User: A phenylalanine on a strand of the target sits at this binding site, along with methionine and leucine side chains from the target's helices. The target is a muconolactone isomerase domain-containing protein from Actinomycetes, and the binder is a 79-residue minibinder.

Target sequence: MRTMLVIHMDTQKASRMIDNNEMAQFMQSALERLRPEAAYFGPHGGARTAFVVIDLEEPSQLPSITEPFFSQLGATIEMFPVMTADDVRTGLQQLASS

Starting binder: SDEDEKDPYYGFARVLFNIIARQVRREFPGFSEGEFRRLVRAEFLSVLEVLFGPKRMREIRGKVERAFRRFLREFRRQQ

Predicted structure:
């Protein structure tokens, strides 16, 4: 299922990781593991925030996806399903057939 | 260079570049190579500044610019 992750980083922990030269390695490992369809980064809600689109195949994937962000970045994570324009067209076609 | 490849920012920069470049090709298949380079570079540098902050970005700017040129050459050969 196509899923948006909104990852709000704790400012002090993120700054510490940057100062200690740890952020690059952490984010590389995270993106290699997540293999996202899309990734966007920017300040949101007063914090460094990543917006990452993944295919969440099973709920049991969640601990391995989220724990590194919780433990190392002190992150707050929002997640919700999202659609491409094609997904919307398909969903509207299915709705019309029901 | 081999020295750049040992830099901790290099691995992340490569992953980030490939995500951005693939997305720009997908969303703007009609871009000229100049338009493609300009947008990918702008997004690449913007993301790095957000993640590392302006001070750290100034420190690594030269490495990042060299890495970008290398990644762009490699990406074009695979197209």
């Amino acid at each position: 299922m196509r899923t948006m992750l909104v990852i709000h980083m704790d400012t002090q922990k993120a700054s510490r990781m940057i100062d200690n030269n740890e952020m690059a390695q952490f984010m590389q490992s995270a993106l290699e593991r997540l293999r996202p369809e899309a990734a966007y980064f920017g300040p949101h809600g007063g914090a460094r925030t990543a917006f990452v689109v993944i295919d969440l195949e099973e709920p049991s994937q969640l601990p391995s996806i989220t724990e590194p962000f919780f433990s190392q970045l002190g992150a707050t994570i929002e997640m919700f399903p999202v659609m491409t324009a094609d997904d919307v067209r398909t969903g509207l076609q299915q709705l019309a057939s029901s | 260079s081999d020295e750049d490849e040992k830099d901790p920012y290099y691995g992340f920069a490569r992953v980030l570049f490939n995500i951005i470049a693939r997305q720009v090709r997908r969303e703007f298949p009609g871009f000229s190579e100049g338009e493609f380079r300009r947008l990918v570079r702008a997004e690449f540098l913007s993301v790095l500044e957000v993640l590392f902050g302006p001070k750290r970005m100034r420190e690594i700017r030269g490495k990042v610019e060299r890495a970008f040129r290398r990644f762009l050459r490699e990406f074009r050969r695979q197209q």

How should I read the effects of mutations?

Reply: The structures and binding effects all come from a computational model, so they are plausible estimates and not measurements.

User: What does Y9T/G11D do?

Reply: In binder helix 2, Tyr9 hydrogen-bonds to target Asn21 and rests against Ala24, while Gly11 grazes target Gln28. The mutant is predicted to bind worse than the start, which remains the working design. No reliable binding mode emerges. Threonine may be too short to replace the tyrosine, but the aspartate could also contribute.

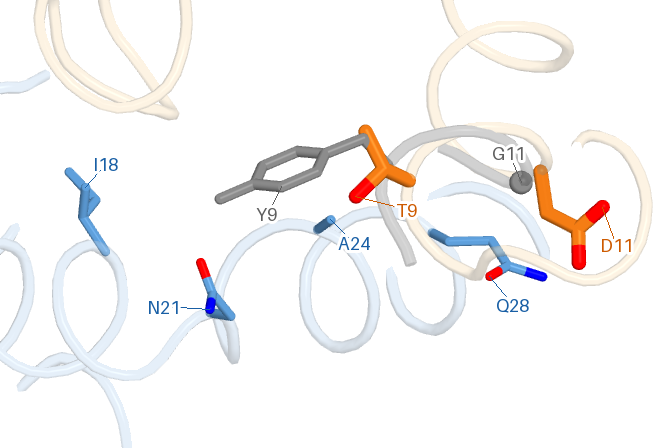
Y9T/G11D near target Ile18, Asn21, Ala24 and Gln28, with old side chains gray, new ones orange and target residues blue. These views use one predicted model apiece and draw its polar contacts as dashes; the description keeps to bonds found in a majority of the models.

User: What about I19A/F52L?

Reply: Binder Ile19, in helix 2, lies against target Leu31 and Pro36, and Phe52, in helix 3, meets target Met23 and Ala24. This pair comes out behind in the prediction, and its placement is uncertain. Both mutations shrink hydrophobic side chains, so either could be responsible.

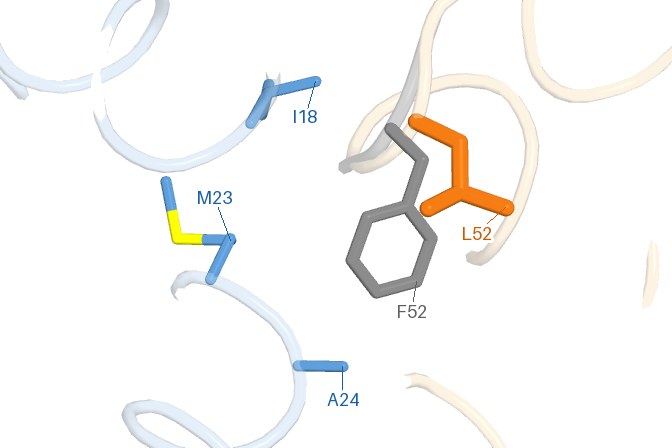
F52L beside target Ile18, Met23 and Ala24.

User: And F12A/G53D?

Reply: Binder Phe12, in helix 2, nestles among target Ala24, Met27, Gln28 and Leu31, while loop residue Gly53 skims target Arg48. The calculation disfavors the mutant and cannot place it reliably. Removing the ring probably leaves a gap, though the aspartate's effect cannot be separated out.

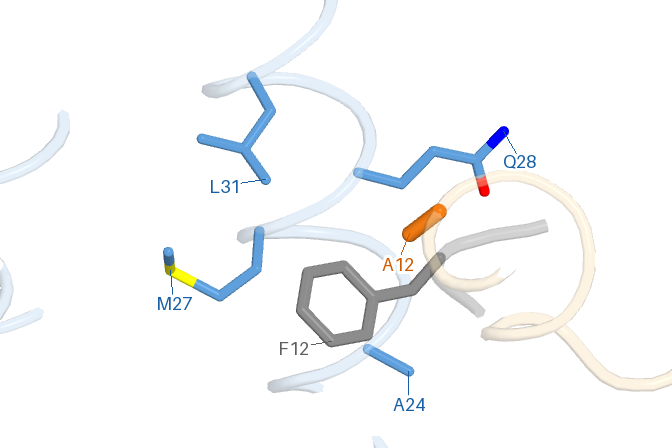
F12A laid onto the working design's pose, with target Ala24, Met27, Gln28 and Leu31.

User: How does F12T fare alone?

Reply: It takes the same ring away from the patch around target Met27, and is predicted to be damaging. There is no dependable bound structure. Threonine is small, polar and branched near the backbone, which likely suits neither the greasy patch nor the binder's helix.

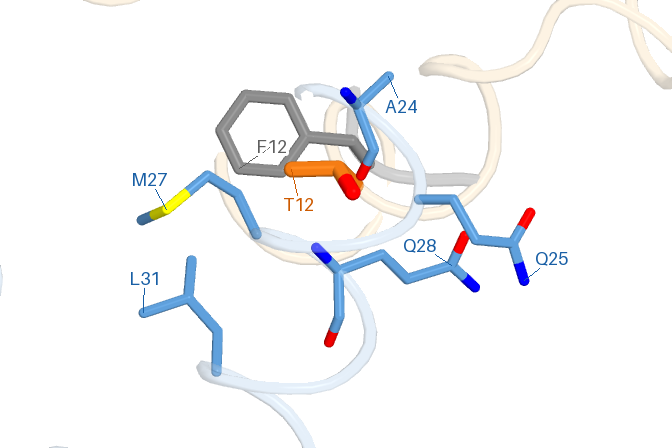
F12T overlaid on the working design's pose, near target Ala24, Met27, Gln28 and Leu31.

User: What happens with F12L/F52L?

Reply: Both binder phenylalanines contact the target helix carrying Ala24. With leucines in their place, the mutant is predicted to bind far better and becomes the working design.

Leu12 keeps target Ala24, Met27 and Gln28, and Leu52 keeps Ala24. Binder Leu16 now reaches target Leu31, and binder Leu51 reaches Met27, although binder Tyr9 loses its contacts and Gln23 stops packing against target Tyr40. Smaller hydrophobic side chains may let the helices settle more snugly. The credit belongs to the pair, but it suggests that I19A was the liability alongside F52L earlier.

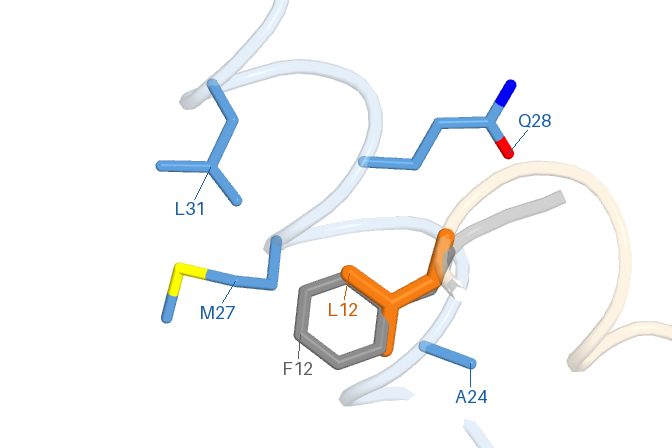
F12L among target Ala24, Met27, Gln28 and Leu31.

User: What does L51V/L52R do from there?

Reply: Binder Leu51 bridges target Met27 and Phe41, the strand phenylalanine, while Leu52 touches target Ala24. The change is predicted to be strongly deleterious, leaving no trustworthy pose. Valine may fall short of its partners, and arginine brings a charge to a nonpolar contact.

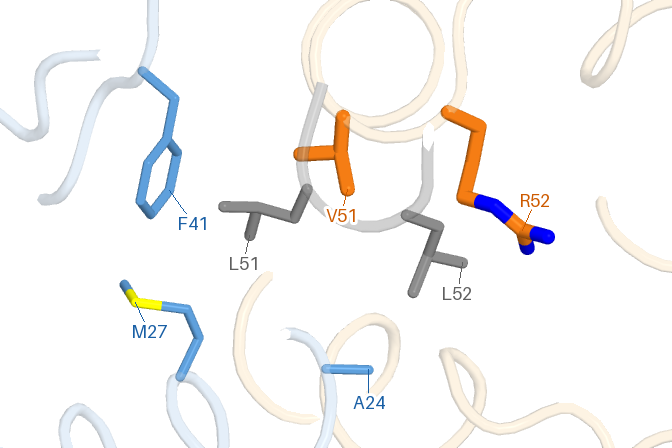
L51V/L52R with target Ala24, Met27 and Phe41.

User: And E27L?

Reply: Binder Glu27, in helix 2, only brushes target Tyr40. The mutation is predicted to be neutral and is not kept. Leucine finds no consistent partner, so the position seems peripheral.

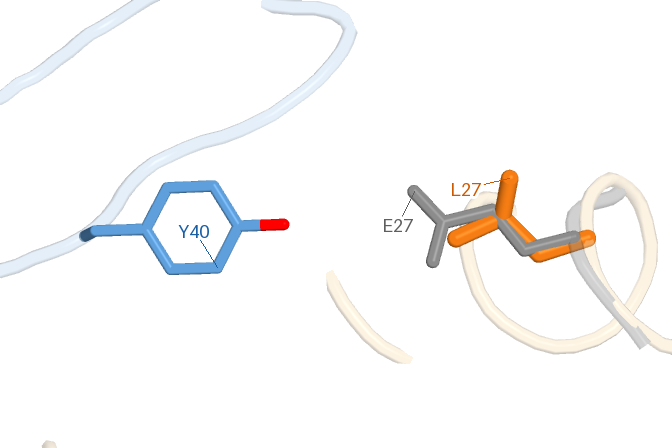
E27L near target Tyr40.

User: How about G11Q/R26W?

Reply: Binder Gly11 sits at the fringe of target Gln28, and Arg26, further along helix 2, hydrogen-bonds to the backbone of target Glu37. The mutant comes out far behind in the prediction, with no well-defined complex. Tryptophan probably cannot reproduce arginine's bond to the strand, though the glutamine may share the blame.

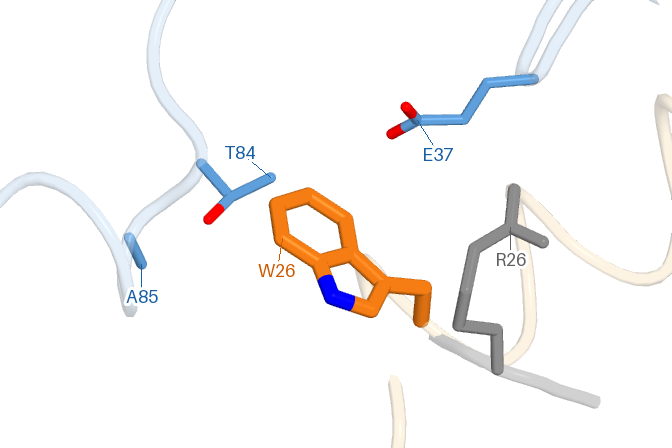
R26W with target Glu37, Thr84 and Ala85.

User: What is the effect of L51Q/R56Y?

Reply: Binder Leu51 contacts target Met27 and Phe41, and Arg56, in helix 4, hydrogen-bonds to target Asn21. The pair is strongly disfavored by the calculation. Gln51 keeps the same neighbors, Tyr56 leans on Asn21 without the hydrogen bond, and the backbone of binder Val50 gains a bond to target Arg48. Burying a polar amide among hydrophobic groups is a plausible cost, but neither mutation is isolated here.

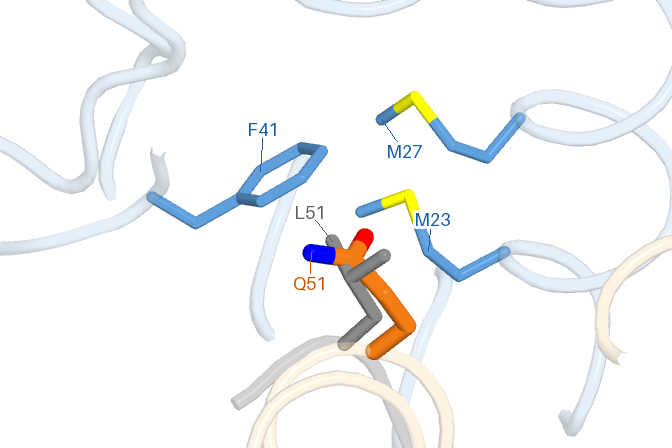
L51Q beside target Met23, Met27 and Phe41.

User: And R56H by itself?

Reply: This replaces the arginine bonded to target Asn21. It is predicted to be tolerated, with no clear gain, so Arg56 stays. Histidine hardly reaches Asn21, which suggests that this hydrogen bond is dispensable.

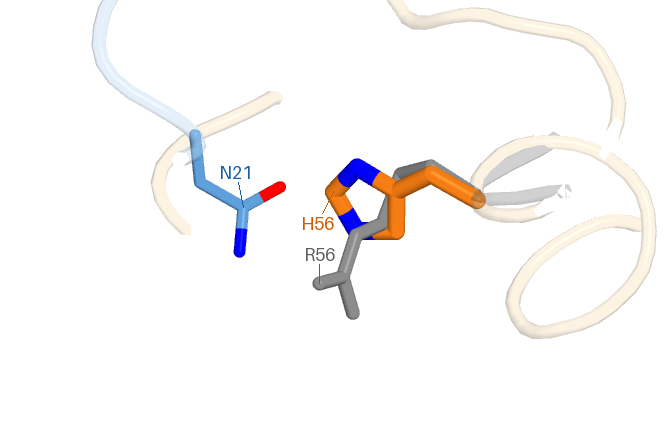
R56H next to target Asn21.

User: What about V47A?

Reply: Binder Val47, in helix 3, rests on target Phe41. Alanine is predicted to be advantageous and joins the working design. It still touches Phe41, and binder Val50 recovers the contacts it had at the start: packing against target Phe41 and Gly42, and a backbone hydrogen bond to Arg48. Less bulk probably lets the helix lie closer to the strand, and alanine also favors helices.

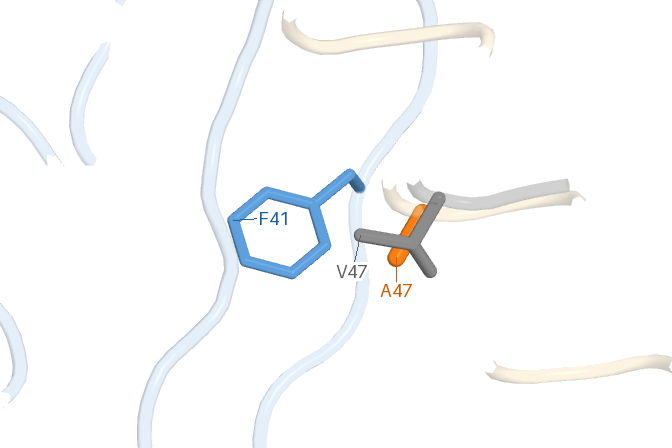
V47A against target Phe41.

User: How does G53Y fare?

Reply: Gly53, in the binder's loop, makes only glancing contact with target Ile18 and Arg48. The mutant is predicted to bind worse. Tyrosine lies against target Ser15, Ile18 and Asp19, hydrogen-bonding to Asp19 and the Ser15 backbone, but binder Leu52 loses target Ala24. The loop may need glycine's flexibility to seat its neighbor, and added contacts need not compensate.

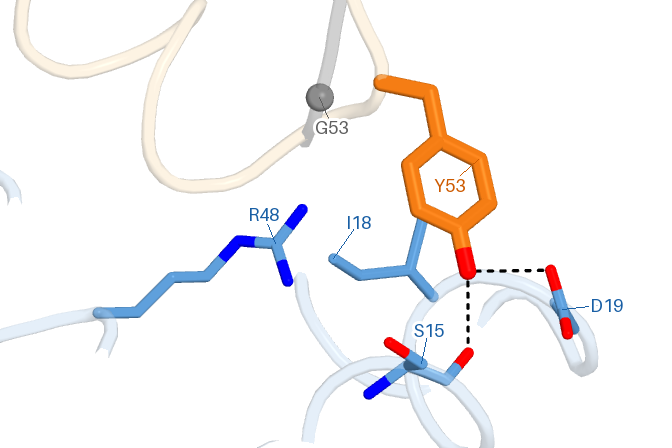
G53Y with target Ser15, Ile18, Asp19 and Arg48.

User: And L12Y?

Reply: Binder Leu12 fits against target Ala24, Met27 and Gln28. Tyrosine is predicted to be severely damaging, and the binder's position becomes uncertain. Phenylalanine was accommodated here in the start, so the trouble may be a buried hydroxyl, or a ring crowding the repacked interface.

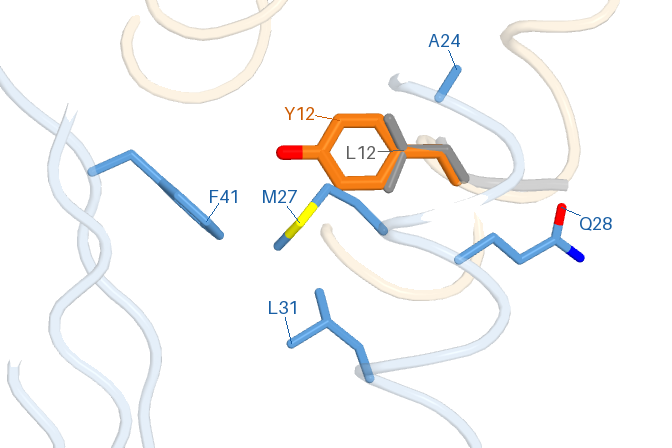
L12Y among target Ala24, Met27, Gln28, Leu31 and Phe41.

User: What does V50F do?

Reply: Binder Val50 touches target Phe41, Gly42 and Arg48, with its backbone bonded to Arg48. The mutant comes out level in the prediction, so valine stays. Phenylalanine extends the packing to target Pro43 but lacks the hydrogen bond, and these effects may cancel.

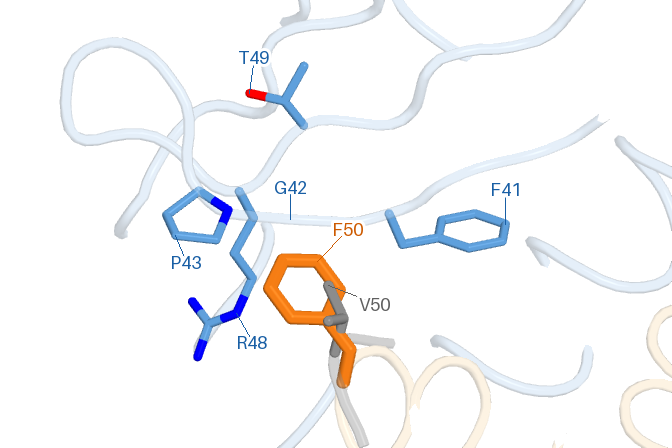
V50F beside target Phe41, Gly42, Pro43 and Arg48.

User: And L52Y?

Reply: Binder Leu52 sits against target Ala24. Tyrosine is disfavored by the calculation. It touches the same alanine, so the contacts do not explain the result, though its bulk or polarity may fit less well.

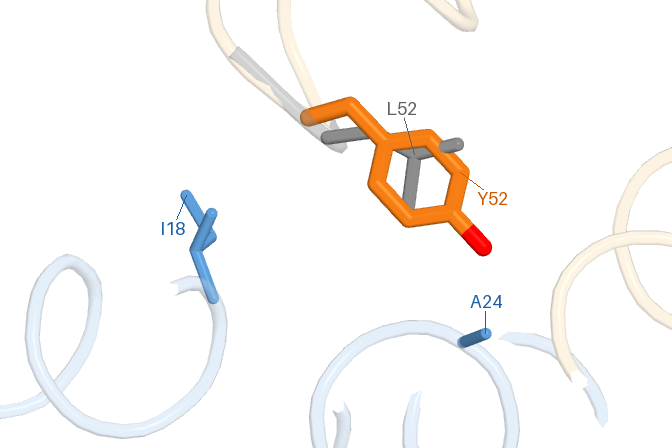
L52Y near target Ile18 and Ala24.

User: How about G11A/L51I?

Reply: Binder Gly11 scarcely meets target Gln28, and Leu51 spans target Met27 and Phe41. The pair is predicted to be neutral and is not carried forward. Ala11 now rests on Gln28, and Ile51 keeps leucine's partners. Binder Gln23 and Arg56 gain hydrogen bonds to the backbones of target Ala39 and Ile18, respectively. Position 51 apparently accepts another hydrophobic residue of the same size.

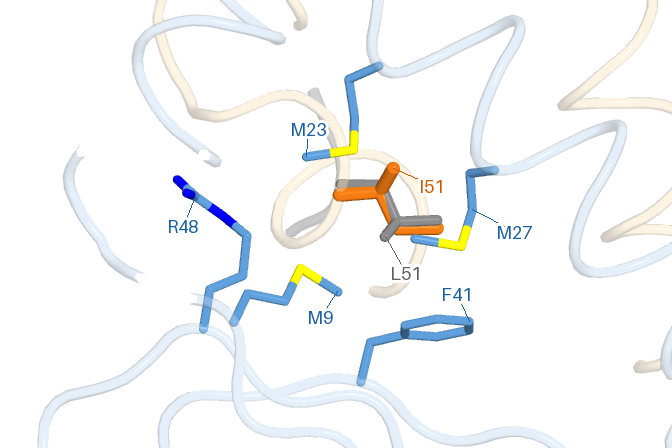
L51I with target Met9, Met23, Met27, Phe41 and Arg48.

User: What happens with L51K/L52I?

Reply: These binder leucines together cover target Met27, Phe41 and Ala24. The mutant is predicted to bind much worse, and no convincing arrangement is found. Lysine's charge in a hydrophobic site is the likelier cause, although isoleucine's branching could matter too.

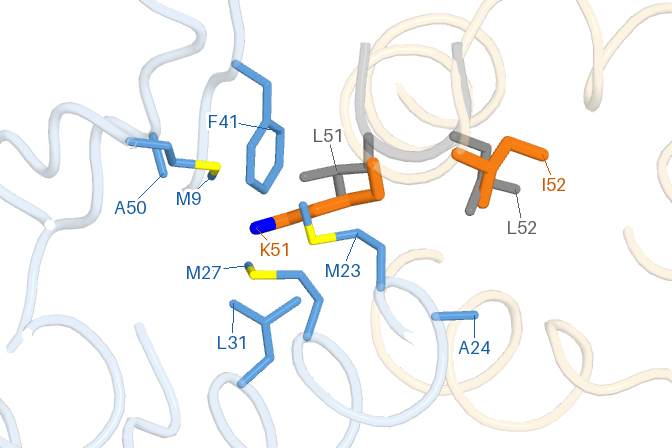
L51K/L52I laid onto the working design's pose, with target residues including Ala24, Met27 and Phe41.

User: And E43R/R56N?

Reply: Binder Glu43, in helix 3, lightly touches target Tyr40, and Arg56 hydrogen-bonds to target Asn21. The pair is predicted to be beneficial and enters the working design. Arg43 still only grazes Tyr40, while Asn56 bonds to the backbone of target Ile18, and binder Gln23 to that of target Ala39. Similar bonds appeared with G11A/L51I without a gain, so they may not be the whole explanation, and neither mutation can take sole credit.

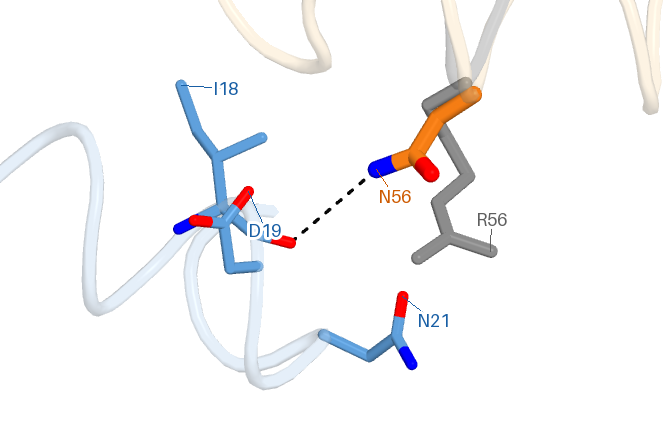
R56N near target Ile18, Asp19 and Asn21.

User: Which design is best overall?

Reply: The one carrying F12L/E43R/V47A/F52L/R56N, which is predicted to bind far better than the start and has a confidently modelled interface.

Its sequence is: SDEDEKDPYYGLARVLFNIIARQVRREFPGFSEGEFRRLVRARFLSALEVLLGPKNMREIRGKVERAFRRFLREFRRQQ

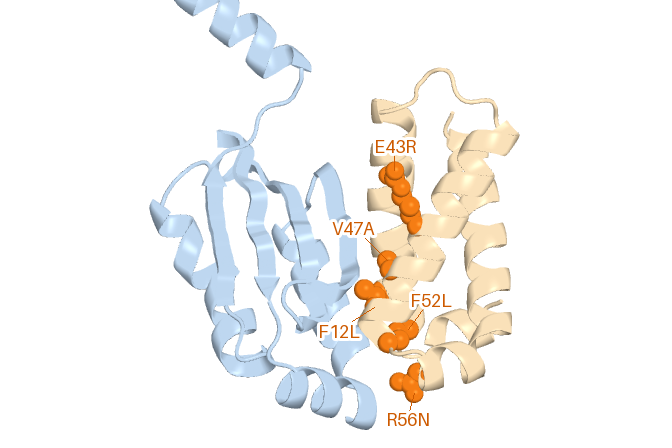
The final complex, with the target pale blue, the binder pale orange and side chains that differ from the start as orange spheres.

User: What does this target want from a binder?

Reply: The predictions favor a hydrophobic core of moderately sized aliphatic side chains. On binder helix 2, Leu12 covers target Ala24, Met27 and Gln28, while Val15, Leu16 and Ile19 gather around target Leu31. On helix 3, leucine or isoleucine at 51 bridges target Met27 and Phe41, Leu52 meets target Ala24, and a small Ala47 sits with Val50 against Phe41.

Around that core, the favored design makes hydrogen bonds, largely involving backbone atoms: binder Gln23 to target Ala39 and Tyr40, Arg26 to Glu37, Val50 to Arg48, and Asn56 to Ile18. Binder positions 27, 50 and 56 appear to allow some variety.

The calculations argue against threonine at 12 and tyrosine at 12, 52 or 53. With less certainty, because the mutations came in pairs, they also disfavor polar or charged residues at 51 and 52, shrinking Ile19, and exchanging Arg26 for a bulky aromatic.